# A nanobody against a helix-and-loop site on an ABM domain

A tyrosine at the end of a helix marks the site studied here, on an ABM domain-containing protein from Rhodobacterales. A short loop follows the tyrosine, and a helical stretch rich in charged residues lies alongside. The binder is a nanobody of 112 residues. All structures and binding effects described here are computed, and none has been measured.

Target sequence: MKYYVTTTWKHKNQIDRVKMENLLASYKGSNPSVIDTIWFKIDDYTHGAIVTFTSEEEYLKNKHLHQKVREESSKSEQVTMIREEVGNQIAVLSEL

Starting nanobody: EVQLVESGGGLVQAGGSLRLSCVASGIDISHSALAWYRQPPGNERDWVATIIAIYSLYADSVKGRFTVSRDNAKNTLYLQMNSLEPEDTATYYCWDYSHGIWGQGTLVTVSS

The predicted pose of the binder on its target:
Amino acid sequence: MKYYVTTTWKHKNQIDRVKMENLLASYKGSNPSVIDTIWFKIDDYTHGAIVTFTSEEEYLKNKHLHQKVREESSKSEQVTMIREEVGNQIAVLSEL
Amino acid sequence: EVQLVESGGGLVQAGGSLRLSCVASGIDISHSALAWYRQPPGNERDWVATIIAIYSLYADSVKGRFTVSRDNAKNTLYLQMNSLEPEDTATYYCWDYSHGIWGQGTLVTVSS
């Protein structure tokens, strides 16, 4: 059962779309438990993220790594998480 | 055959340095999340360092002394270990998180 992690991030500096895209691309292929990652702009200083994991179990197995990556990326990118919500999938329209 | 092979271990005096290598064959590790772990004698395997995306992450016990890096042209992961202490004595393993494979280990012994 797919597992969703949704987050919202405040940026110290105005979001640069090209820099964000390049950063996201640098993760491609690095985590086989991640089905997809979506980053979207909420405003010039705030972005949301949706990460889909293959399961809650797979997410929890690597939670220490996820926490360490978040700590380092928050410092490097000068961002702060202001919201996190998580849960198992109920339904996806394109799968129906 | 897909494998990771560590090398560069050995005996070193406290305060010394070593560089470990982990060479991959049969897979391309240039985009992998890669890690070093170590297993002290009689103990469980402990996380040491990870390289993922543009970031390098370290256990508190090695931060400032160890540096993880990758050479994509050589398909090789490195661990530069400086200011070595007797408690760094362990078998060091590389781990490719993205492909789910371990190396076979290289022994590091730090004498006081």

Residues are numbered sequentially along each chain, without an antibody numbering scheme. At the start, the binder's CDR2 covers target Y27 and the helical residues L23, S26, K68, V69, E72, S73 and E77. CDR1 and CDR3 meet the target loop around S30, and framework W47 rests against target K68. Each design is built from, and compared with, the best one so far, called the working design.

## CDR1 and CDR3 near the target loop

The first design is H31T/Y97T. Binder H31, in CDR1, grazes target K28, G29 and S30, while binder Y97, in CDR3, lightly touches target P32 and N62. Predicted binding is far weaker than that of the starting design. The variant has no reliable placement on the target, so its contacts cannot be read. The two rings may matter more than their light contacts suggest, but their effects cannot be separated.

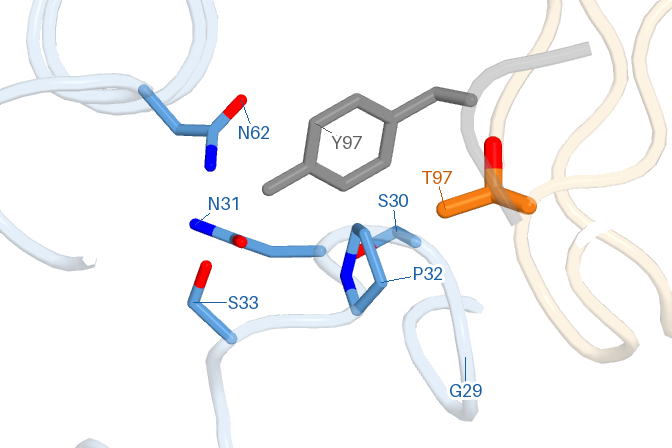
Y97T is shown near target S30, N31, P32 and N62, with the old side chain in gray, the new one in orange and target residues in blue. Each close-up shows one of several predicted models, with close polar atoms joined by dashes; the description keeps to bonds found in a majority of the models.

H31D changes only the CDR1 histidine that brushes target K28, G29 and S30. Modelled binding drops, and no dependable pose emerges. An aspartate might be expected to pair with target K28, but no benefit appears. The histidine may help shape CDR1, although its slight contacts do not explain the loss.

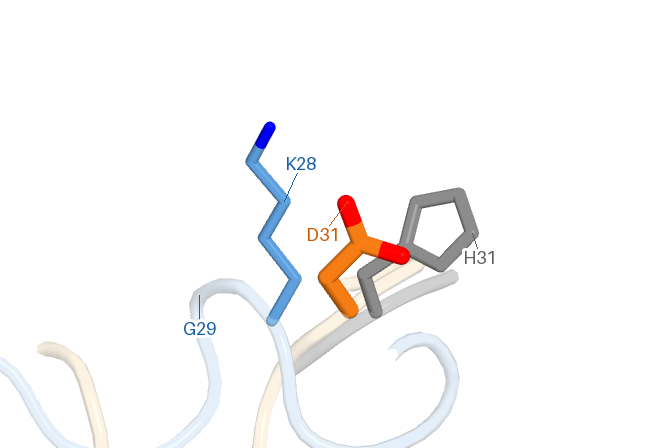
H31D is shown beside target K28 and G29.

D28T/G100E alters binder D28 in CDR1 and G100 in CDR3, neither of which keeps steady contact with the target. Engagement is predicted to fade. The variant's position is uncertain, and there is no lost contact to blame. Glycine permits backbone angles that glutamate disfavors, so a change in loop shape is one possibility.

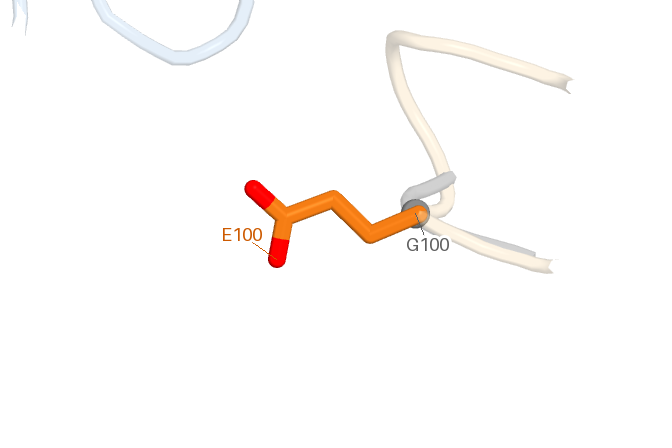
G100E is shown with the variant laid onto the earlier design's pose, with no target residue near enough to draw.

## CDR2 against the helices

T50V/Y55H changes two CDR2 residues. Binder T50 just reaches target L65, whereas binder Y55 lies against target L23, Y27, E72 and S73 and hydrogen-bonds to E77. Computed binding is much lower, and the complex is not convincingly placed. Histidine is shorter than tyrosine and may fail to span the same residues, though the valine could also contribute.

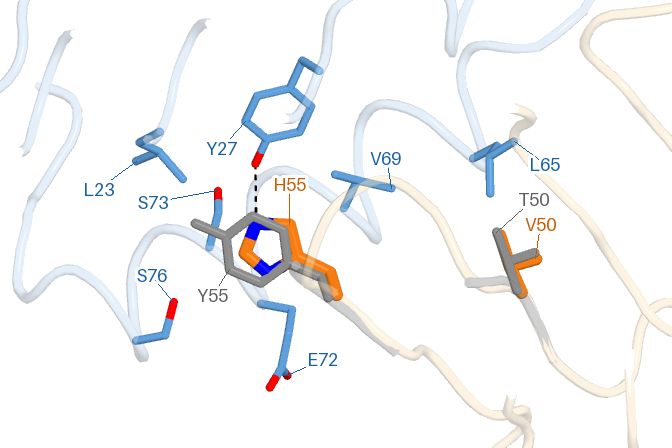
T50V/Y55H is shown among target L23, Y27, L65, V69, E72 and S73.

I52V shortens a CDR2 side chain that sits against target Y27, S30 and V69. This variant is predicted to bind far more weakly than the working design, still the starting sequence, and it has no trustworthy pose. Valine lacks only one carbon of isoleucine, which suggests that this position needs enough reach to fill the space between target Y27 and V69.

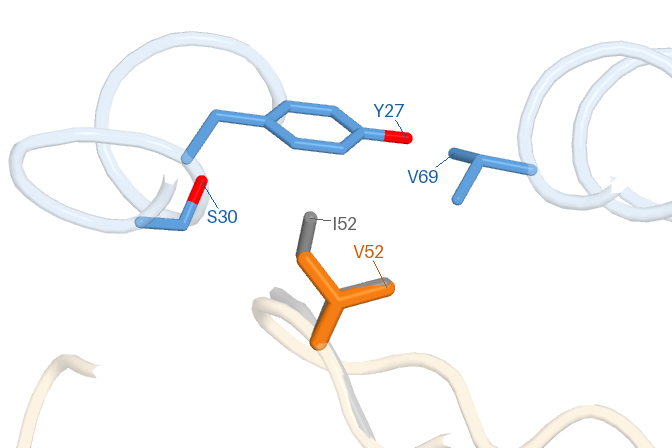
I52V is shown beside target Y27, S30 and V69.

Y55L replaces, on its own, the tyrosine that touches target L23, Y27, E72 and S73 and bonds to E77. Binding falls sharply in the model, leaving no settled pose. Leucine is hydrophobic but has neither a flat ring nor a hydroxyl. Hydrophobicity alone appears insufficient at a spot lined by both nonpolar and acidic residues.

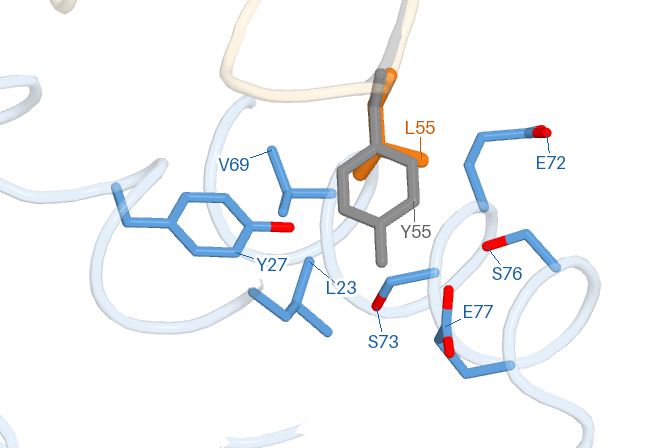
Y55L is shown among target L23, Y27, E72, S73 and E77.

Y55E/S56R replaces the same tyrosine along with binder S56, which only skims target E72. Predicted engagement fades severely, and the variant cannot be placed with confidence. Glutamate would remove the ring and bring a negative charge near target E72 and E77. Any attraction between the arginine and target E72 evidently does not rescue the pair.

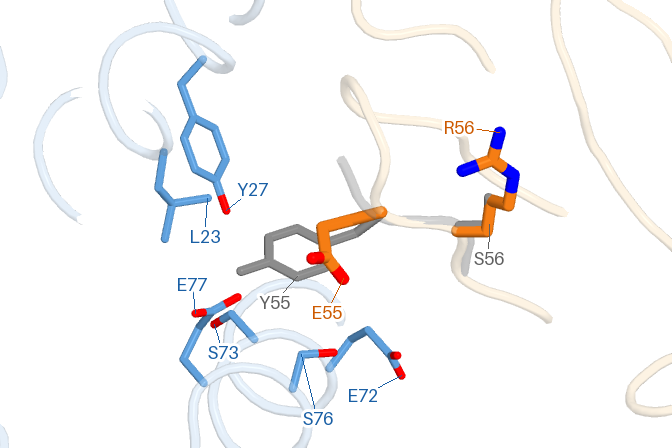
Y55E/S56R is shown near target L23, Y27, E72 and E77, with the variant laid onto the earlier design's pose.

T50L changes the binder threonine that makes marginal contact with target L65. Predicted binding is higher, and this becomes the working design. The leucine now sits firmly against target L65, binder W95 also meets that residue, and binder Y55 extends its contact to target S76. A longer, nonpolar side chain probably closes a gap beside the target leucine that threonine leaves open.

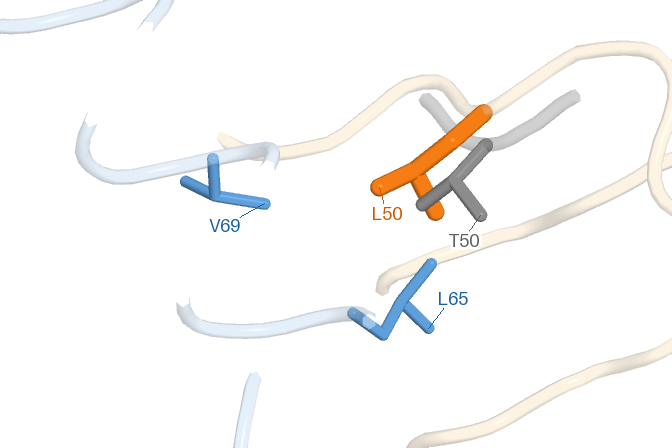
T50L is shown beside target L65 and V69.

## The CDR3 edge and the CDR2 flank

Y97E/S98A changes two CDR3 residues. In the working design, binder Y97 lies against target N31, P32 and N62 and hydrogen-bonds to N31 and H66. Binder S98 touches target S30 and bonds to its backbone. The variant's predicted binding is far weaker, with no reliable pose. Alanine cannot make the serine's side-chain hydrogen bond, and glutamate puts a charge where a neutral ring sat. Either could account for the loss.

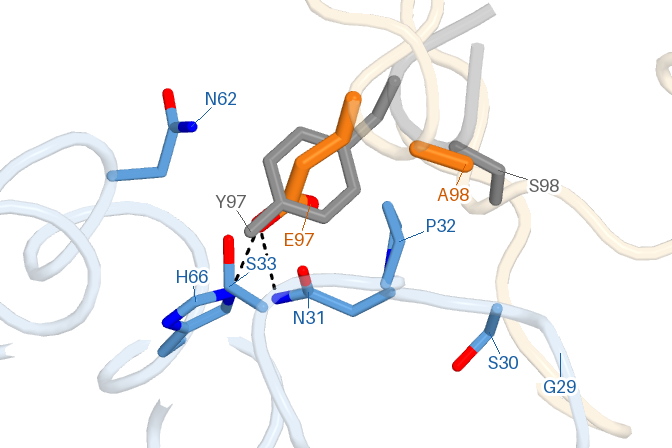
Y97E/S98A is shown near target G29, S30, N31, P32, N62 and H66.

S56N alters a CDR2 serine that now has no lasting target contact. Binding holds about steady in the model, and the swap is not retained. The asparagine also stays clear of the target, consistent with a position that accepts either small, neutral polar residue.

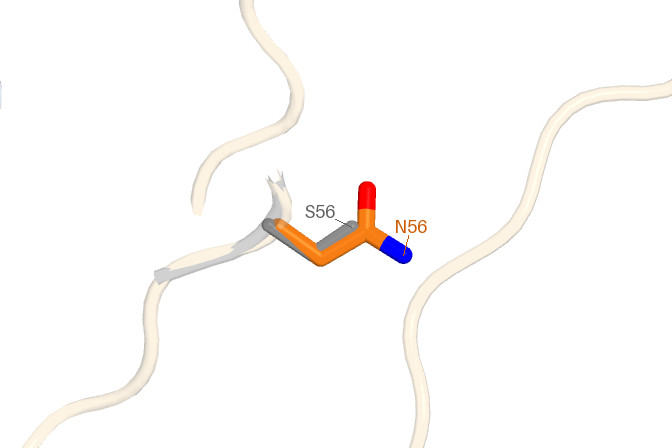
S56N is shown with no target residue near enough to draw.

## CDR2 and CDR3 across the site

L50M/Y55L replaces binder L50, which rests on target L65, and binder Y55, which contacts target L23, Y27, E72, S73 and S76 and bonds to E77. Engagement is expected to fade greatly. The methionine still meets target L65, although binder W95 no longer does. The leucine at position 55 keeps only target S73. Because Y55L was already very costly alone, it is the likelier cause, and the methionine's own effect remains unknown.

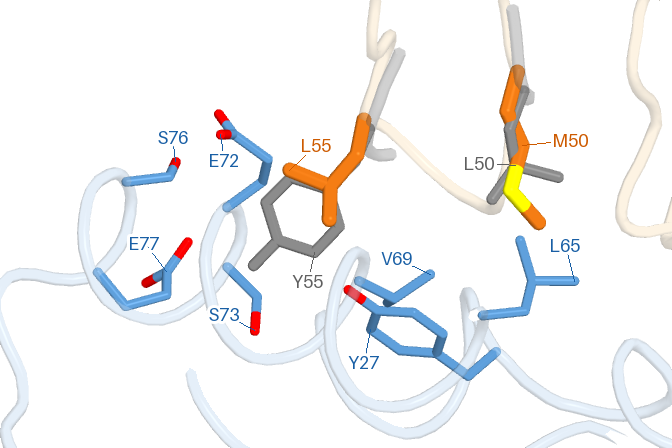
L50M/Y55L is shown among target Y27, L65, V69, E72, S73 and E77.

Y55S/S98G removes the same tyrosine ring and the binder serine that bonds to the backbone of target S30. Computed binding is much lower, and no credible placement is found. Both replacements are smaller, so the design probably gives up support at the helices and the loop together.

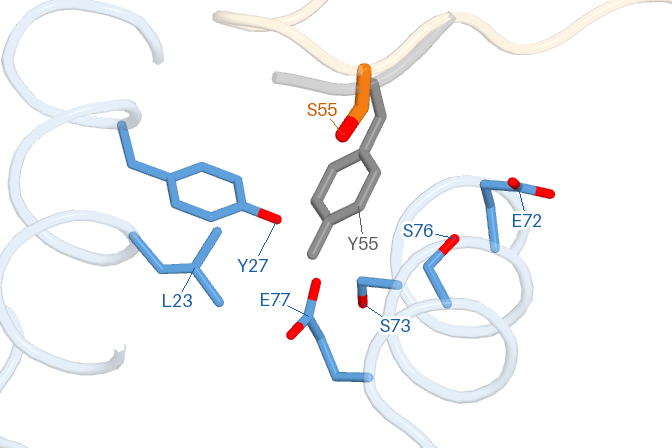
Y55S is shown near target L23, Y27, E72 and E77, with the variant laid onto the earlier design's pose.

L57V/Y97M changes binder L57, which lies along target K68, V69 and E72, and binder Y97, with its contacts to target N31, P32, N62 and H66. Predicted binding is stronger than that of the working design, and both swaps are carried forward. The valine keeps the leucine's partners, while the methionine touches only target N31. Binder D60 gains a salt bridge to target K68, binder A33 settles against target S30, and binder S98 adds a hydrogen bond to the backbone of target G29. Binder L50 and W95 lose their packing against target L65. A small shift of the whole nanobody may underlie the gain, which cannot be assigned to either swap.

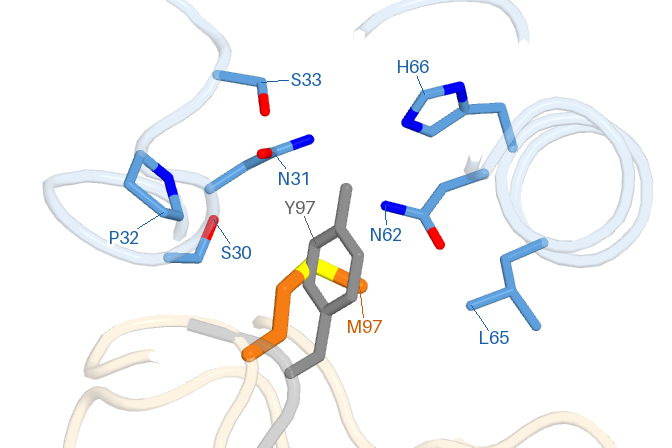
Y97M is shown near target S30, N31, P32, N62 and H66.

I52Y/S56N replaces binder I52, against target Y27, S30 and V69, and binder S56, here just brushing target E72. Modelled binding rises, making this the working design. The tyrosine keeps the isoleucine's contacts and also reaches target N31 and H66, while the asparagine remains peripheral. S56N alone made little difference in an earlier background, so the tyrosine is the probable source of the gain. Together with I52V, this suggests that position 52 rewards a side chain long enough to bridge the target's loop and helices.

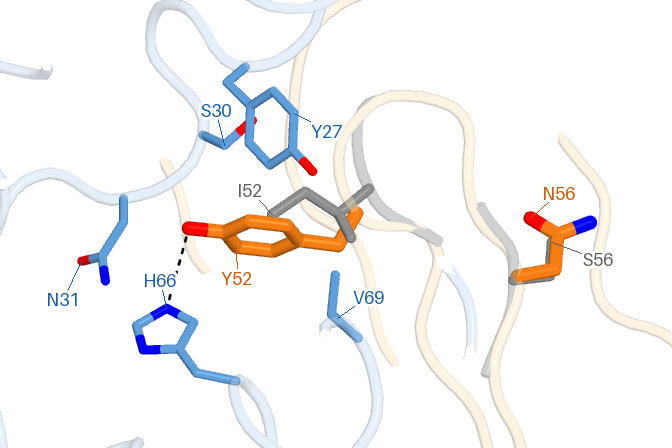
I52Y/S56N is shown with target Y27, S30, N31, H66 and V69.

## CDR1 and its neighbors around target Y27 and S30

H31F/Y55K changes binder H31, in slight contact with target K28 and S30, and binder Y55, which again touches target L23, Y27, E72 and S73 and bonds to E77. Predicted engagement fades sharply. The phenylalanine only grazes target S30. The lysine forms a salt bridge with target E77, hydrogen-bonds to S76 and touches S73, but it loses L23, Y27 and E72. An exposed charge pair seems a poor substitute for the ring's packing, although H31F may share the cost.

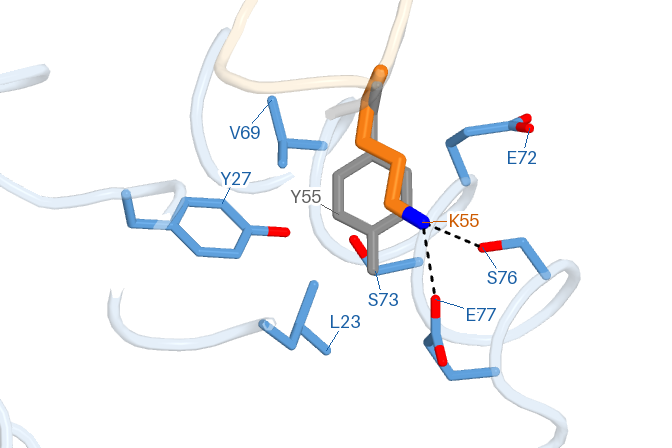
Y55K is shown among target L23, Y27, E72, S73, S76 and E77.

Y52I/A53W replaces binder Y52, which spans target Y27, S30, N31, H66 and V69, and binder A53, tucked against target S26 and Y27. Computed binding is far lower. The isoleucine keeps only target S30 and V69. The tryptophan holds the alanine's contacts and adds target L23, but binder I54 and Y55 both lose L23, with Y55 picking up target S76. The large ring may displace its neighbors, compounding the loss of the tyrosine's reach.

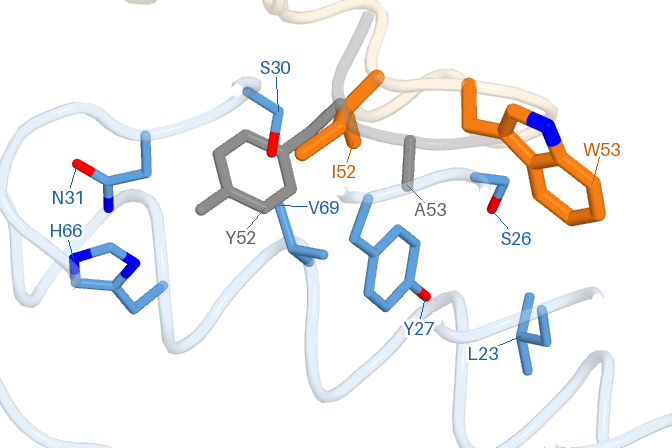
Y52I/A53W is shown among target L23, S26, Y27, S30, N31, H66 and V69.

A33S/M97Y changes binder A33, against target S30, and binder M97, against target N31. Predicted binding is on par with that of the working design, which is retained. The serine adds a hydrogen bond to the backbone of target S30. The tyrosine contacts target N31, P32, N62 and H66, bonding to N31 and H66. Binder Y52 also bonds to target N31, while binder A53 loses target S26. The added hydrogen bonds may do little more than repay the cost of removing water from those polar groups.

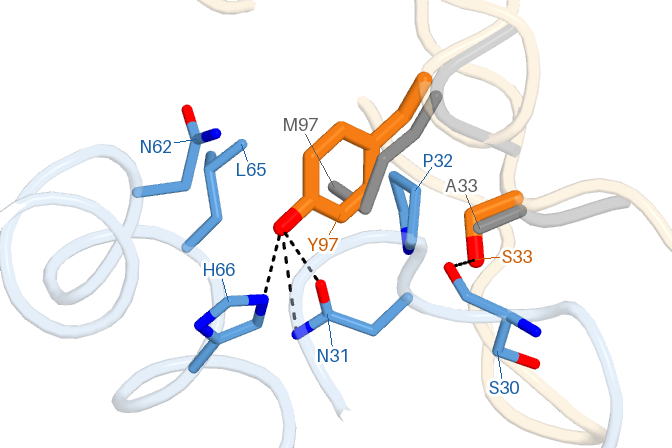
A33S/M97Y is shown near target S30, N31, P32, N62 and H66.

## What the target wants from a binder

The best design overall carries T50L/I52Y/S56N/L57V/Y97M. Its predicted binding is far stronger than that of the start, and its interface is modelled with confidence.

Final nanobody: EVQLVESGGGLVQAGGSLRLSCVASGIDISHSALAWYRQPPGNERDWVALIYAIYNVYADSVKGRFTVSRDNAKNTLYLQMNSLEPEDTATYYCWDMSHGIWGQGTLVTVSS

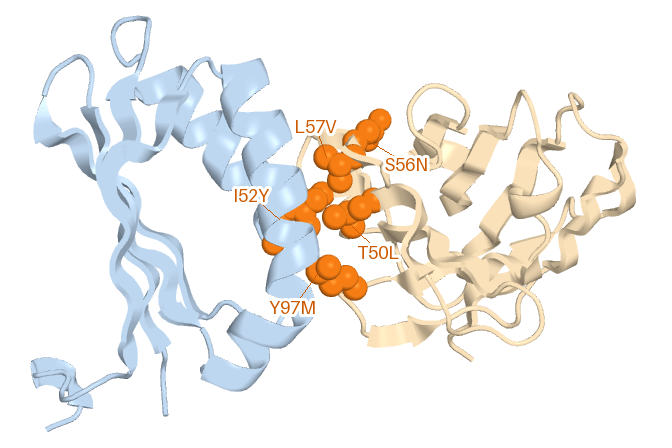
The whole final complex is shown with the target in pale blue, the binder in pale orange and side chains that differ from the start as orange spheres.

The predictions favor an interface carried by CDR2, with tyrosines at binder positions 52 and 55 that both contact target Y27. Y55 combines ring packing against target L23 and Y27 with a hydrogen bond to E77, and every design that replaces it fares far worse. Position 52 appears to need length and bulk to reach across to target N31 and H66. Between them, the best design keeps a small A53 and a nonpolar I54 against the helix bearing target L23 and S26.

Along the other helical stretch, leucine is favored over threonine at binder position 50, although its packing against target L65 does not persist. Binder V57 covers target K68, V69 and E72, framework W47 meets L65 and K68, and framework D60 pairs with K68. At the target loop, the predictions support keeping binder S98, whose hydroxyl can bond to the backbone of G29 and S30. Methionine or tyrosine serves at position 97, alanine or serine at 33, and serine or asparagine at 56.

The predictions argue against replacing binder Y55, even with a complementary charge, and against shortening position 52 or putting aspartate at 31. Tryptophan at 53, threonine or glutamate at 97, removal of the S98 hydroxyl and the swaps at 28 and 100 also warrant caution, though each appears only alongside another swap.